# Side-chain changes in a minibinder against a Bruchini PDGF-family protein

Target sequence: MASYRAVLCVGILMCVFSKSVTSEKKCYSPVKKGLEFESRFRTHYRHTEVLFKCGEPRLRAISAKEIIRENDLVECLKDFKVEPSWTMLFRCENSGCCPDNMACVTDKEDEGVPIVFRIRPPNHKNKQRHPMFIELMAKNHSSCICDDIITK

Starting binder sequence: PRQFVRLIIDPPPPDPGGETIYRIVLTLYPPGSTDPNARPAVITQDVTDDDFPEDLKILRELAERMAEVARKRNKDGDYPPPLTEVDVEVVRRR

Co-folded model of the target and the binder:
């Protein structure tokens, strides 16, 4: 005989089992919506192939620290504060979709863009009256192409 | 490190109590660059007489840091001269 109180235990176990099973399956819904999901997938897939295709760079926020790194000045300015801490540049990274195993990268020579930042030395007294500026060369991308990540 | 000091005295107008402004320009070339079209980083600061020695010292320390980086990256000891050029000119406040 199911001395486990089969009737009551089944009811309680079903509730507990349902919670446990449901709470441990978090990747997707257990109920699938057949043709609706296929339609939404097809629409999404066409958007990535056509509407958001890699080709034109987009305006991106780029950190001043990255510009400093590109100019090999990290050690020289390591204790300096830089203002503003971000700039805006046209870049190919994440600007459009590529096929699997490819990345959206610049296609042509980048254009140099001089950018002026204010820098503040370390241990600087609060009464600094004379701003210090630095002009750094940054890069704008002009066009983008999908390129193979592995072969480069 | 090689440096240039160039003083251009900008005579004050009829108000002889005018404040002298120096423009300090530090040009930092990338260490070990072989790109003939590489454009240096340019640091500039306009300062008064009172602060000129201190601010020039800060810029010279930056130049020494750049030279140290160049030495650390020089694997065969044939790398370019110090990357500092310090120009000082007398300017009027705009």
């Amino acid at each position: 005989m199911a001395s486990y109180r089969a009737v009551l235990c089944v009811g309680i176990l079903m509730c507990v089992f349902s919670k446990s099973v449901t709470s441990e399956k978090k990747c997707y819904s257990p109920v699938k919506k057949g043709l609706e999901f296929e339609s939404r997938f097809r629409t999404h897939y066409r958007h990535t192939e056509v509407l958001f295709k890699c080709g034109e760079p987009r305006l991106r926020a780029i950190s001043a620290k990255e510009i400093i790194r590109e100019n090999d000045l990290v050690e020289c300015l390591k204790d300096f504060k830089v203002e503003p801490s971000w700039t805006m540049l046209f870049r190919c990274e994440n600007s459009g979709c590529c096929p699997d195993n490819m990345a959206c990268v610049t296609d042509k020579e980048d254009e140099g863009v001089p950018i002026v930042f204010r820098i503040r030395p370390p241990n600087h007294k609060n009464k600094q009256r004379h701003p210090m500026f630095i002009e750094l060369m940054a890069k704008n991308h002009s066009s983008c192409i999908c390129d193979d990540i592995i072969t480069k | 490190p090689r440096q240039f000091v160039r003083l251009i005295i900008d005579p004050p107008p009829p108000d002889p109590g005018g404040e002298t402004i120096y423009r300090i320009v530090l040009t930092l070339y990338p260490p070990g660059s072989t790109d003939p079209n590489a454009r240096p980083a340019v640091i500039t600061q306009d300062v008064t007489d009172d602060d000129f020695p201190e601010d020039l010292k800060i810029l010279r320390e930056l130049a020494e840091r750049m030279a140290e980086v160049a030495r650390k990256r020089n694997k065969d000891g044939d790398y370019p001269p110090p990357l500092t050029e310090v120009d000082v000119e007398v300017v009027r406040r705009r």

The target was a platelet-derived growth factor (PDGF) family profile domain-containing protein from Bruchini, and the binder was a 94-residue minibinder. The site centred on a target strand whose Phe133 and Glu135 formed backbone hydrogen bonds with the binder's third strand. Beside it, target Ile119, Met132 and Ile134 offered a hydrophobic surface. The binder's first helix ran from target Arg129 and His130 to a target loop bearing Asp72, Leu73, Cys76 and Phe80.

All structures and binding outcomes described here were computed predictions rather than measurements. Each trial altered the best design so far, called the template.

## Trial 1: R73K

The predicted effect of R73K on binding was negative. In the binder's first helix, Arg73 had rested against target Asp72 and formed a salt bridge with it. Lysine preserved the charge, but the variant could not be placed reliably on the target, so the cause remained unclear. The starting design stayed as the template.

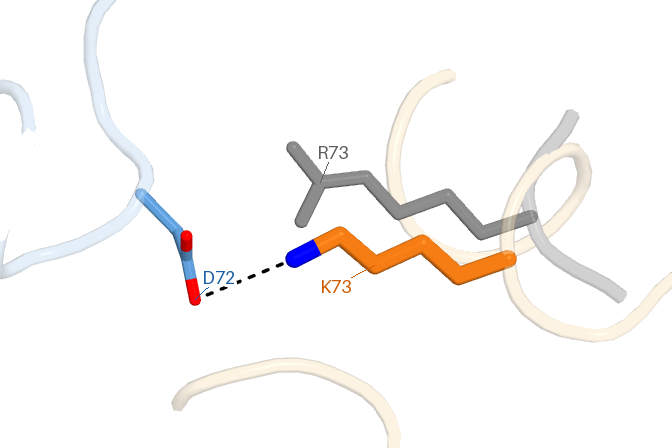
R73K near target Asp72, with the old side chain in gray, the new one in orange and the target in blue. The close-ups each come from a single predicted structure, whose polar contacts are dashed; the description keeps to bonds found in a majority of the models.

## Trial 2: R39A

In models of the complex, the R39A variant bound less favorably than the template and was dropped. Binder Arg39, in a loop, had paired with target Glu135 and lain against Met137. No dependable arrangement emerged with alanine, which is short and uncharged, suggesting that the starting design relied on those contacts.

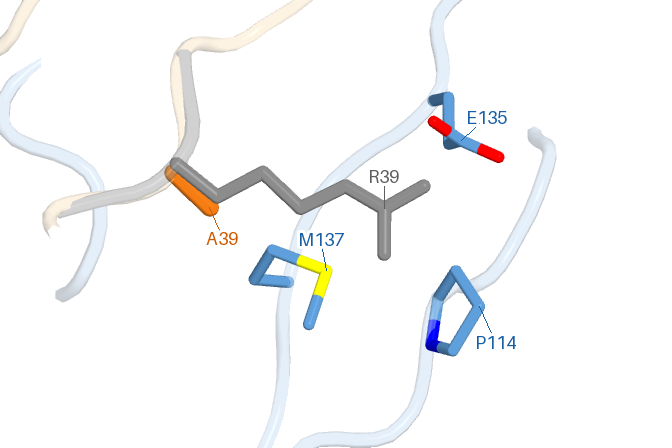
R39A with target Pro114, Glu135 and Met137.

## Trial 3: D55N

For D55N, the prediction was that binding improved, and the variant became the template. Both side chains at this position in the binder's first helix only grazed target His130, while binder Ile58 lost its contact with target Pro121. Asparagine removes a charge at nearly constant size, but the contacts did not explain the gain.

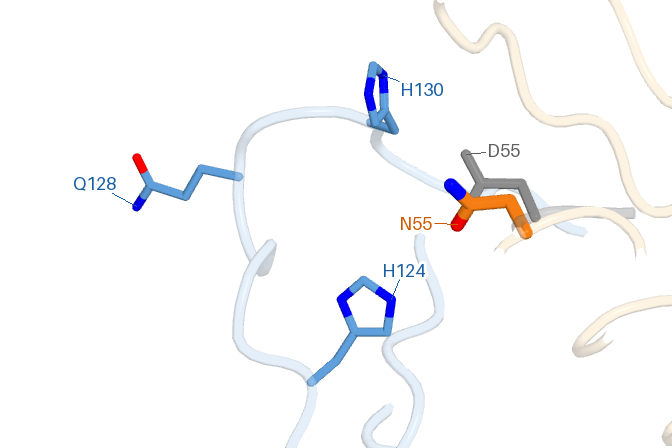
D55N with target His124, Gln128 and His130.

## Trial 4: R39H, D51Y and M66I

The variant with R39H, D51Y and M66I showed reduced predicted binding and was not kept. Binder His39 still met target Met137 but lacked the salt bridge to Glu135. In the binder's helix, Tyr51 lay against target Asn126 and His130, giving up aspartate's salt bridge to Arg129 and hydrogen bond to His130. Binder residue 66 switched from target Leu73 to Cys76. Losing two charge pairs plausibly outweighed the new packing, although no change was isolated.

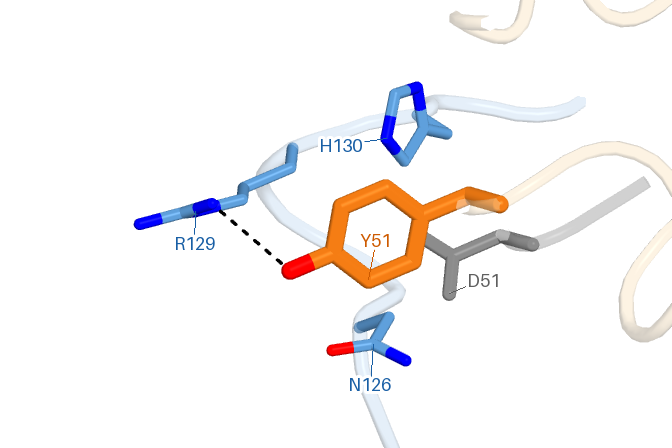
D51Y with target Asn126, Arg129 and His130.

## Trial 5: R39K, V42D and I43F

In computed binding, the variant with R39K, V42D and I43F was severely impaired, and the template stood. Binder Arg39 had paired with target Glu135, while on the third strand Val42 had bonded to that residue's backbone and Ile43 had nestled among target Ile119, Met132 and Ile134. The variant had no trustworthy placement. A bulky ring may have crowded the hydrophobic patch, or the new aspartate may have repelled target Glu135.

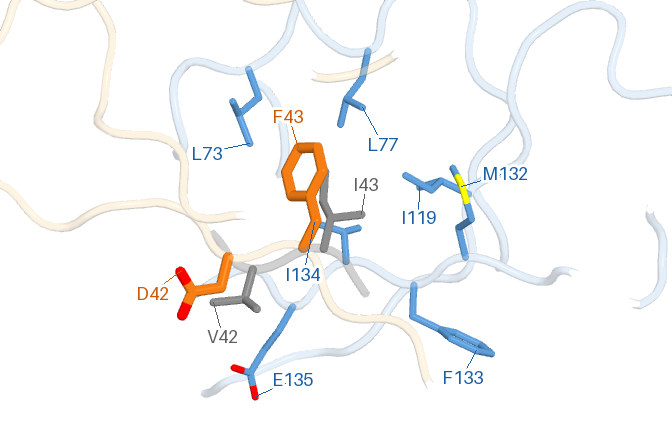
I43F and V42D with target residues including Ile119, Met132, Ile134 and Glu135.

## Trial 6: D49P and L59F

The combination of D49P and L59F was expected to come out ahead of the template, and both changes were carried forward. Binder residue 49, at the start of the first helix, made no lasting target contact in either form. Binder Phe59 touched target Met132 as leucine had, and that methionine gained binder Ile58 as a partner while losing Ile43. The larger ring may have covered it better, or proline may have steadied the helix's first turn.

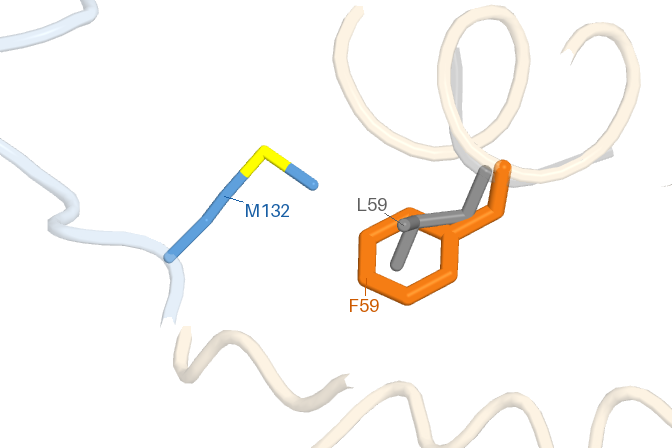
L59F with target Met132.

## Trial 7: P31E, D46N and R65E

The modelled effect of P31E, D46N and R65E was strongly negative, and none was retained. In the binder's helix, Arg65 had lain against target Cys76, hydrogen-bonded to its backbone and paired with Asp79. Glutamate did none of this, as might be expected of an acid near another acid. Binder Asn46 lost the backbone hydrogen bond to target His130, and loop residue 31 lost a marginal contact with target Asp72. The salt bridge from binder Arg39 to target Glu135 also disappeared, so the damage may have had several sources.

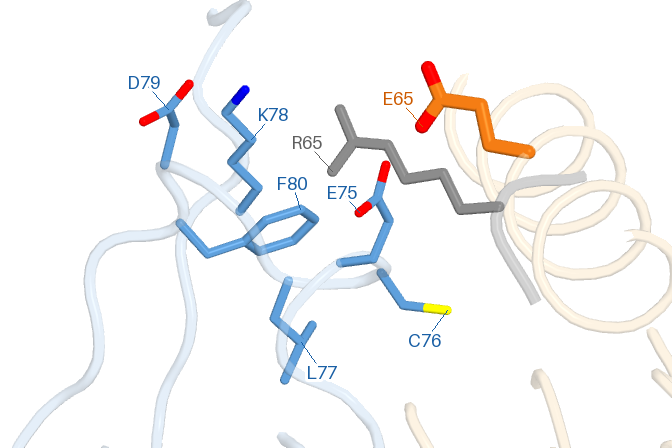
R65E with the target segment from Glu75 to Phe80.

## Trial 8: R39T, D46E and D51S

In the modelled complex, the variant with R39T, D46E and D51S bound about as favorably as the template, which it did not replace. Binder Thr39 and Ser51 lost the salt bridges to target Glu135 and Arg129, respectively. However, Ser51 and the backbone of Glu46 both kept hydrogen bonds to target His130, and binder Ile43 regained target Met132. The two salt bridges thus appeared dispensable in this setting, perhaps because the hold on the histidine survived.

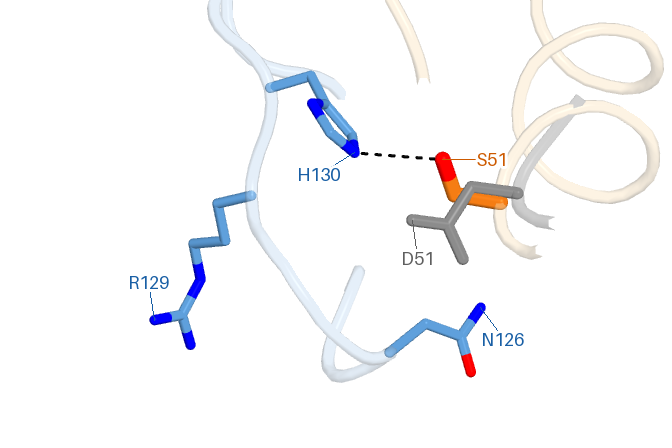
D51S with target Asn126, Arg129 and His130.

## Trial 9: P40L, V42T and R73K

With P40L, V42T and R73K, predicted binding improved, giving a new template. On the binder's third strand, Leu40 brushed target Asn71, Glu135 and Met137, where proline had brushed only Glu135, and Thr42 kept the backbone bond to target Glu135. Binder Lys73 maintained the salt bridge to target Asp72. Elsewhere, binder Ile43 and Met66 gained packing, while Arg39, Leu62 and Val69 lost some.

Because R73K alone had been unfavorable in the starting design, the benefit may have come from the strand, where leucine generally fits better than proline and threonine is well suited. The different backgrounds left this uncertain.

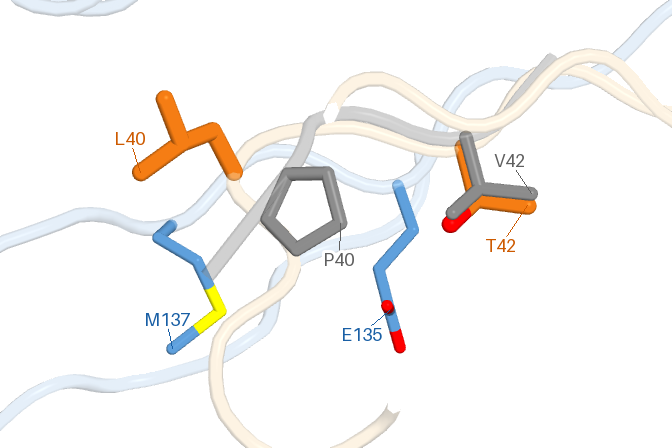
V42T and P40L with target Glu135 and Met137.

## Trial 10: D10G and K57A

The variant with D10G and K57A showed weaker computed binding and was set aside. Neither binder position, 10 in a loop or 57 in the first helix, contacted the target consistently before or after. Binder Ile58 did lose target Met132, hinting at an indirect effect on the binder's shape or flexibility.

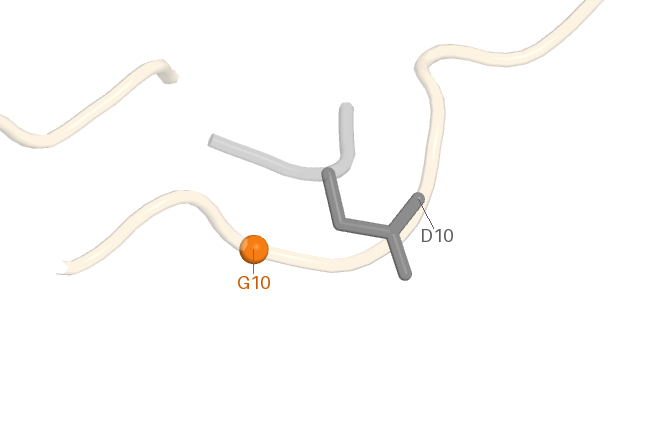
D10G, with no target residue close enough to be drawn.

## Trial 11: L28M and I43L

In predicted binding, the variant with L28M and I43L was greatly impaired, and it was discarded. On the binder's second strand, Met28 settled against target Leu73, which leucine had scarcely reached. Binder Leu43 kept target Ile119 and Ile134 but lost Met132. Isoleucine branches nearer the backbone than leucine and favors strands, so shape may have mattered here, although a cost from Met28 could not be excluded.

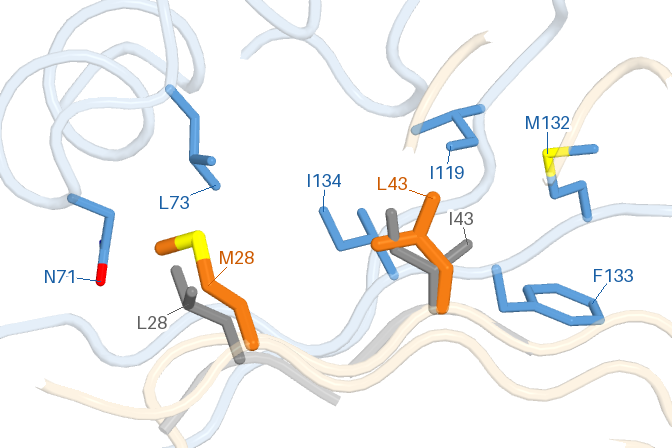
I43L and L28M with target residues including Leu73, Ile119, Met132 and Ile134.

## Trial 12: L40D, D46I and V47T

A design bearing L40D, D46I and V47T was expected to fall behind the template and was not adopted. Along the binder's third strand, Asp40 gained a backbone hydrogen bond with target Met137, and Thr47 stayed against target His130. However, binder Ile46 lost its backbone bond to that histidine, and binder Ile43 parted from target Met132. Extra pairing at one end of the strand apparently failed to offset these losses.

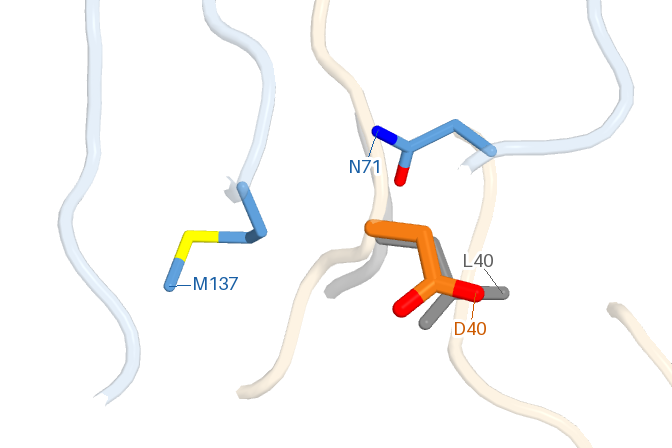
L40D with target Asn71 and Met137.

## Trial 13: R39A

The predicted effect of R39A on this template was essentially neutral, and arginine was retained. Binder Ala39 gave up the salt bridge to target Glu135 and only skimmed Met137. The same change had hurt the starting design, so the intervening changes had probably made the interface less dependent on this loop.

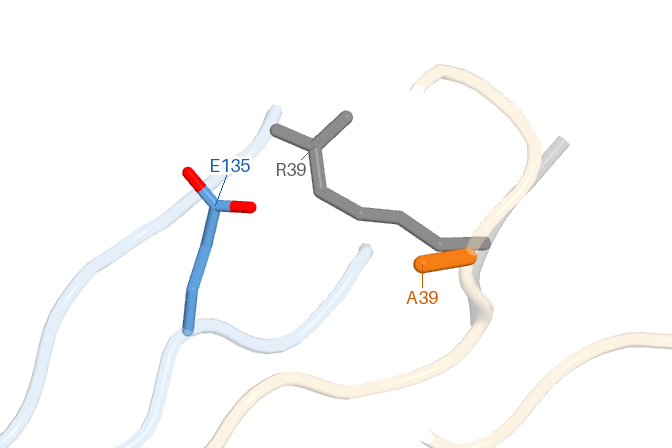
R39A with target Glu135.

## Trial 14: N55Y and L62I

In the computed complex, the variant with N55Y and L62I bound less favorably than the template, which was kept. In the binder's helix, Tyr55 made fuller contact than asparagine, lying against target His124 and His130, and Ile62 still met target Phe80. Yet binder Ile43, Ile58 and Arg65 lost their respective contacts with target Ile119, Met132 and Asp79. Either the bulkier ring or the altered branching may have shifted the binder on the site.

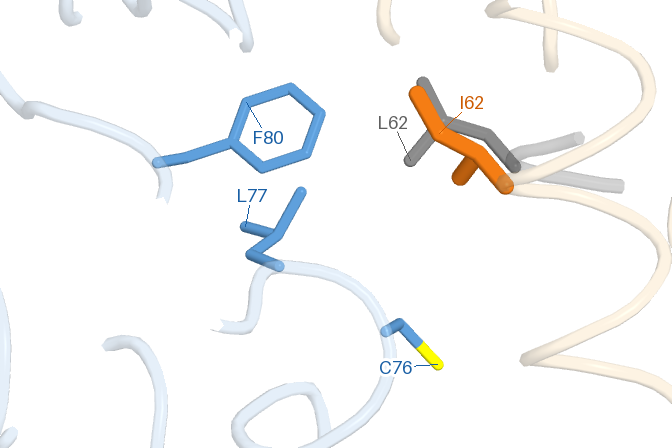
L62I with target Cys76, Leu77 and Phe80.

## Trial 15: T48P, F59A and R65K

With T48P, F59A and R65K, modelled binding deteriorated sharply, and the template was unchanged. Binder Ala59 no longer reached target Met132. Binder Lys65 still touched target Cys76, but hydrogen-bonded to the backbone of Glu75 instead and lacked the salt bridge to Asp79. Pro48, in a binder loop, remained against target His130, although binder Asp46 lost its backbone bond there. Weakening three parts of the interface together could account for the size of the decline.

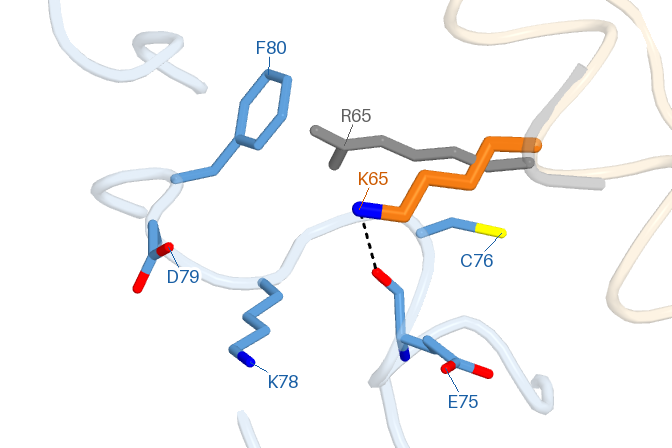
R65K with target Glu75, Cys76, Lys78, Asp79 and Phe80.

## Trial 16: I43L and D46N

The variant with I43L and D46N showed greatly reduced predicted binding and was rejected. Binder Leu43 again held target Ile119 and Ile134 without Met132, and binder Asn46 again lacked the backbone bond to target His130. Each seemingly conservative change had now featured in two large declines, suggesting that this strand needed a precise fit, though neither was tried alone.

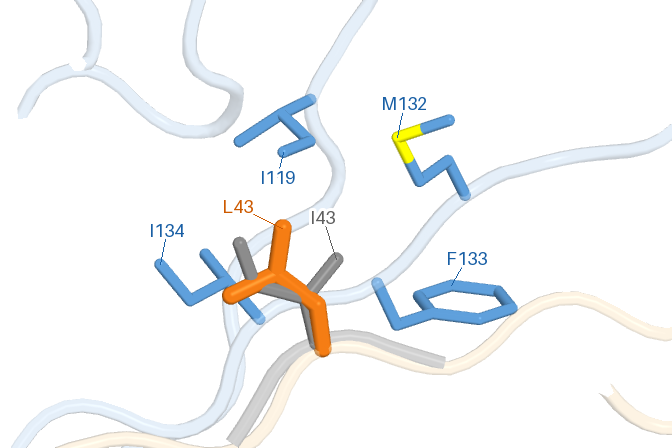
I43L with target Ile119, Met132, Phe133 and Ile134.

## Trial 17: A41G and F59V

The pairing of A41G and F59V was expected to finish far behind the template and was not carried forward. Binder Val59 scarcely reached target Met132, which also lost binder Ile58. On the binder's third strand, Gly41 gave up alanine's light contacts with target Leu73 and Leu136. New packing from the binder's helix onto target Cys76 and Leu77 did not compensate. Poorer coverage of the methionine and a more flexible strand were both plausible causes.

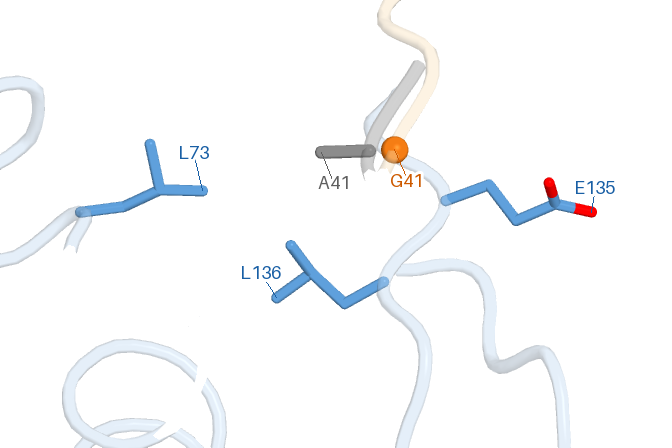
A41G with target Leu73, Glu135 and Leu136.

## The final design

The best design came from trial 9 and carried P40L, V42T, D49P, D55N, L59F and R73K. It was predicted to bind far better than the starting design, with a confidently modelled interface.

Final binder sequence: PRQFVRLIIDPPPPDPGGETIYRIVLTLYPPGSTDPNARLATITQDVTPDDFPENLKIFRELAERMAEVARKKNKDGDYPPPLTEVDVEVVRRR

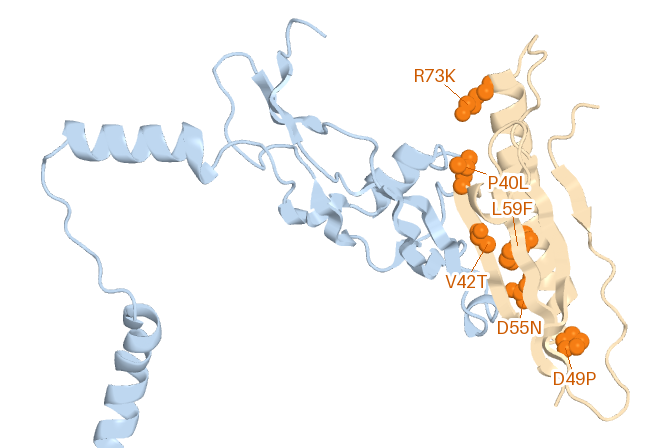
The whole final complex, with the target in pale blue, the binder in pale orange and side chains that differ from the start as orange spheres.

## What this target wants from a binder

The predictions favored a binder strand paired through the backbones of residues 42 and 44 with target Glu135 and Phe133, next to a closely fitted hydrophobic cluster. That cluster did best with isoleucine at binder position 43, against target Ile119, Met132 and Ile134, and a large side chain such as phenylalanine at binder position 59, joining Ile58 over the methionine.

Around target His130, the favored binders had an acidic residue at position 46, which preserved the backbone hydrogen bond, and a small hydrogen-bonding residue at 51. Along the target loop, they placed binder Leu62 on Phe80, binder Arg65 by Cys76 and Asp79, and a positive charge at binder position 73 opposite Asp72. Binder Arg39 mattered initially but later became dispensable.

The predictions disfavored binder combinations containing leucine or phenylalanine at 43, asparagine or isoleucine at 46, a small residue at 59, or glutamate or lysine at 65. These preferences were inferred from grouped changes, in which new peripheral contacts repeatedly failed to make up for disturbing the central ones.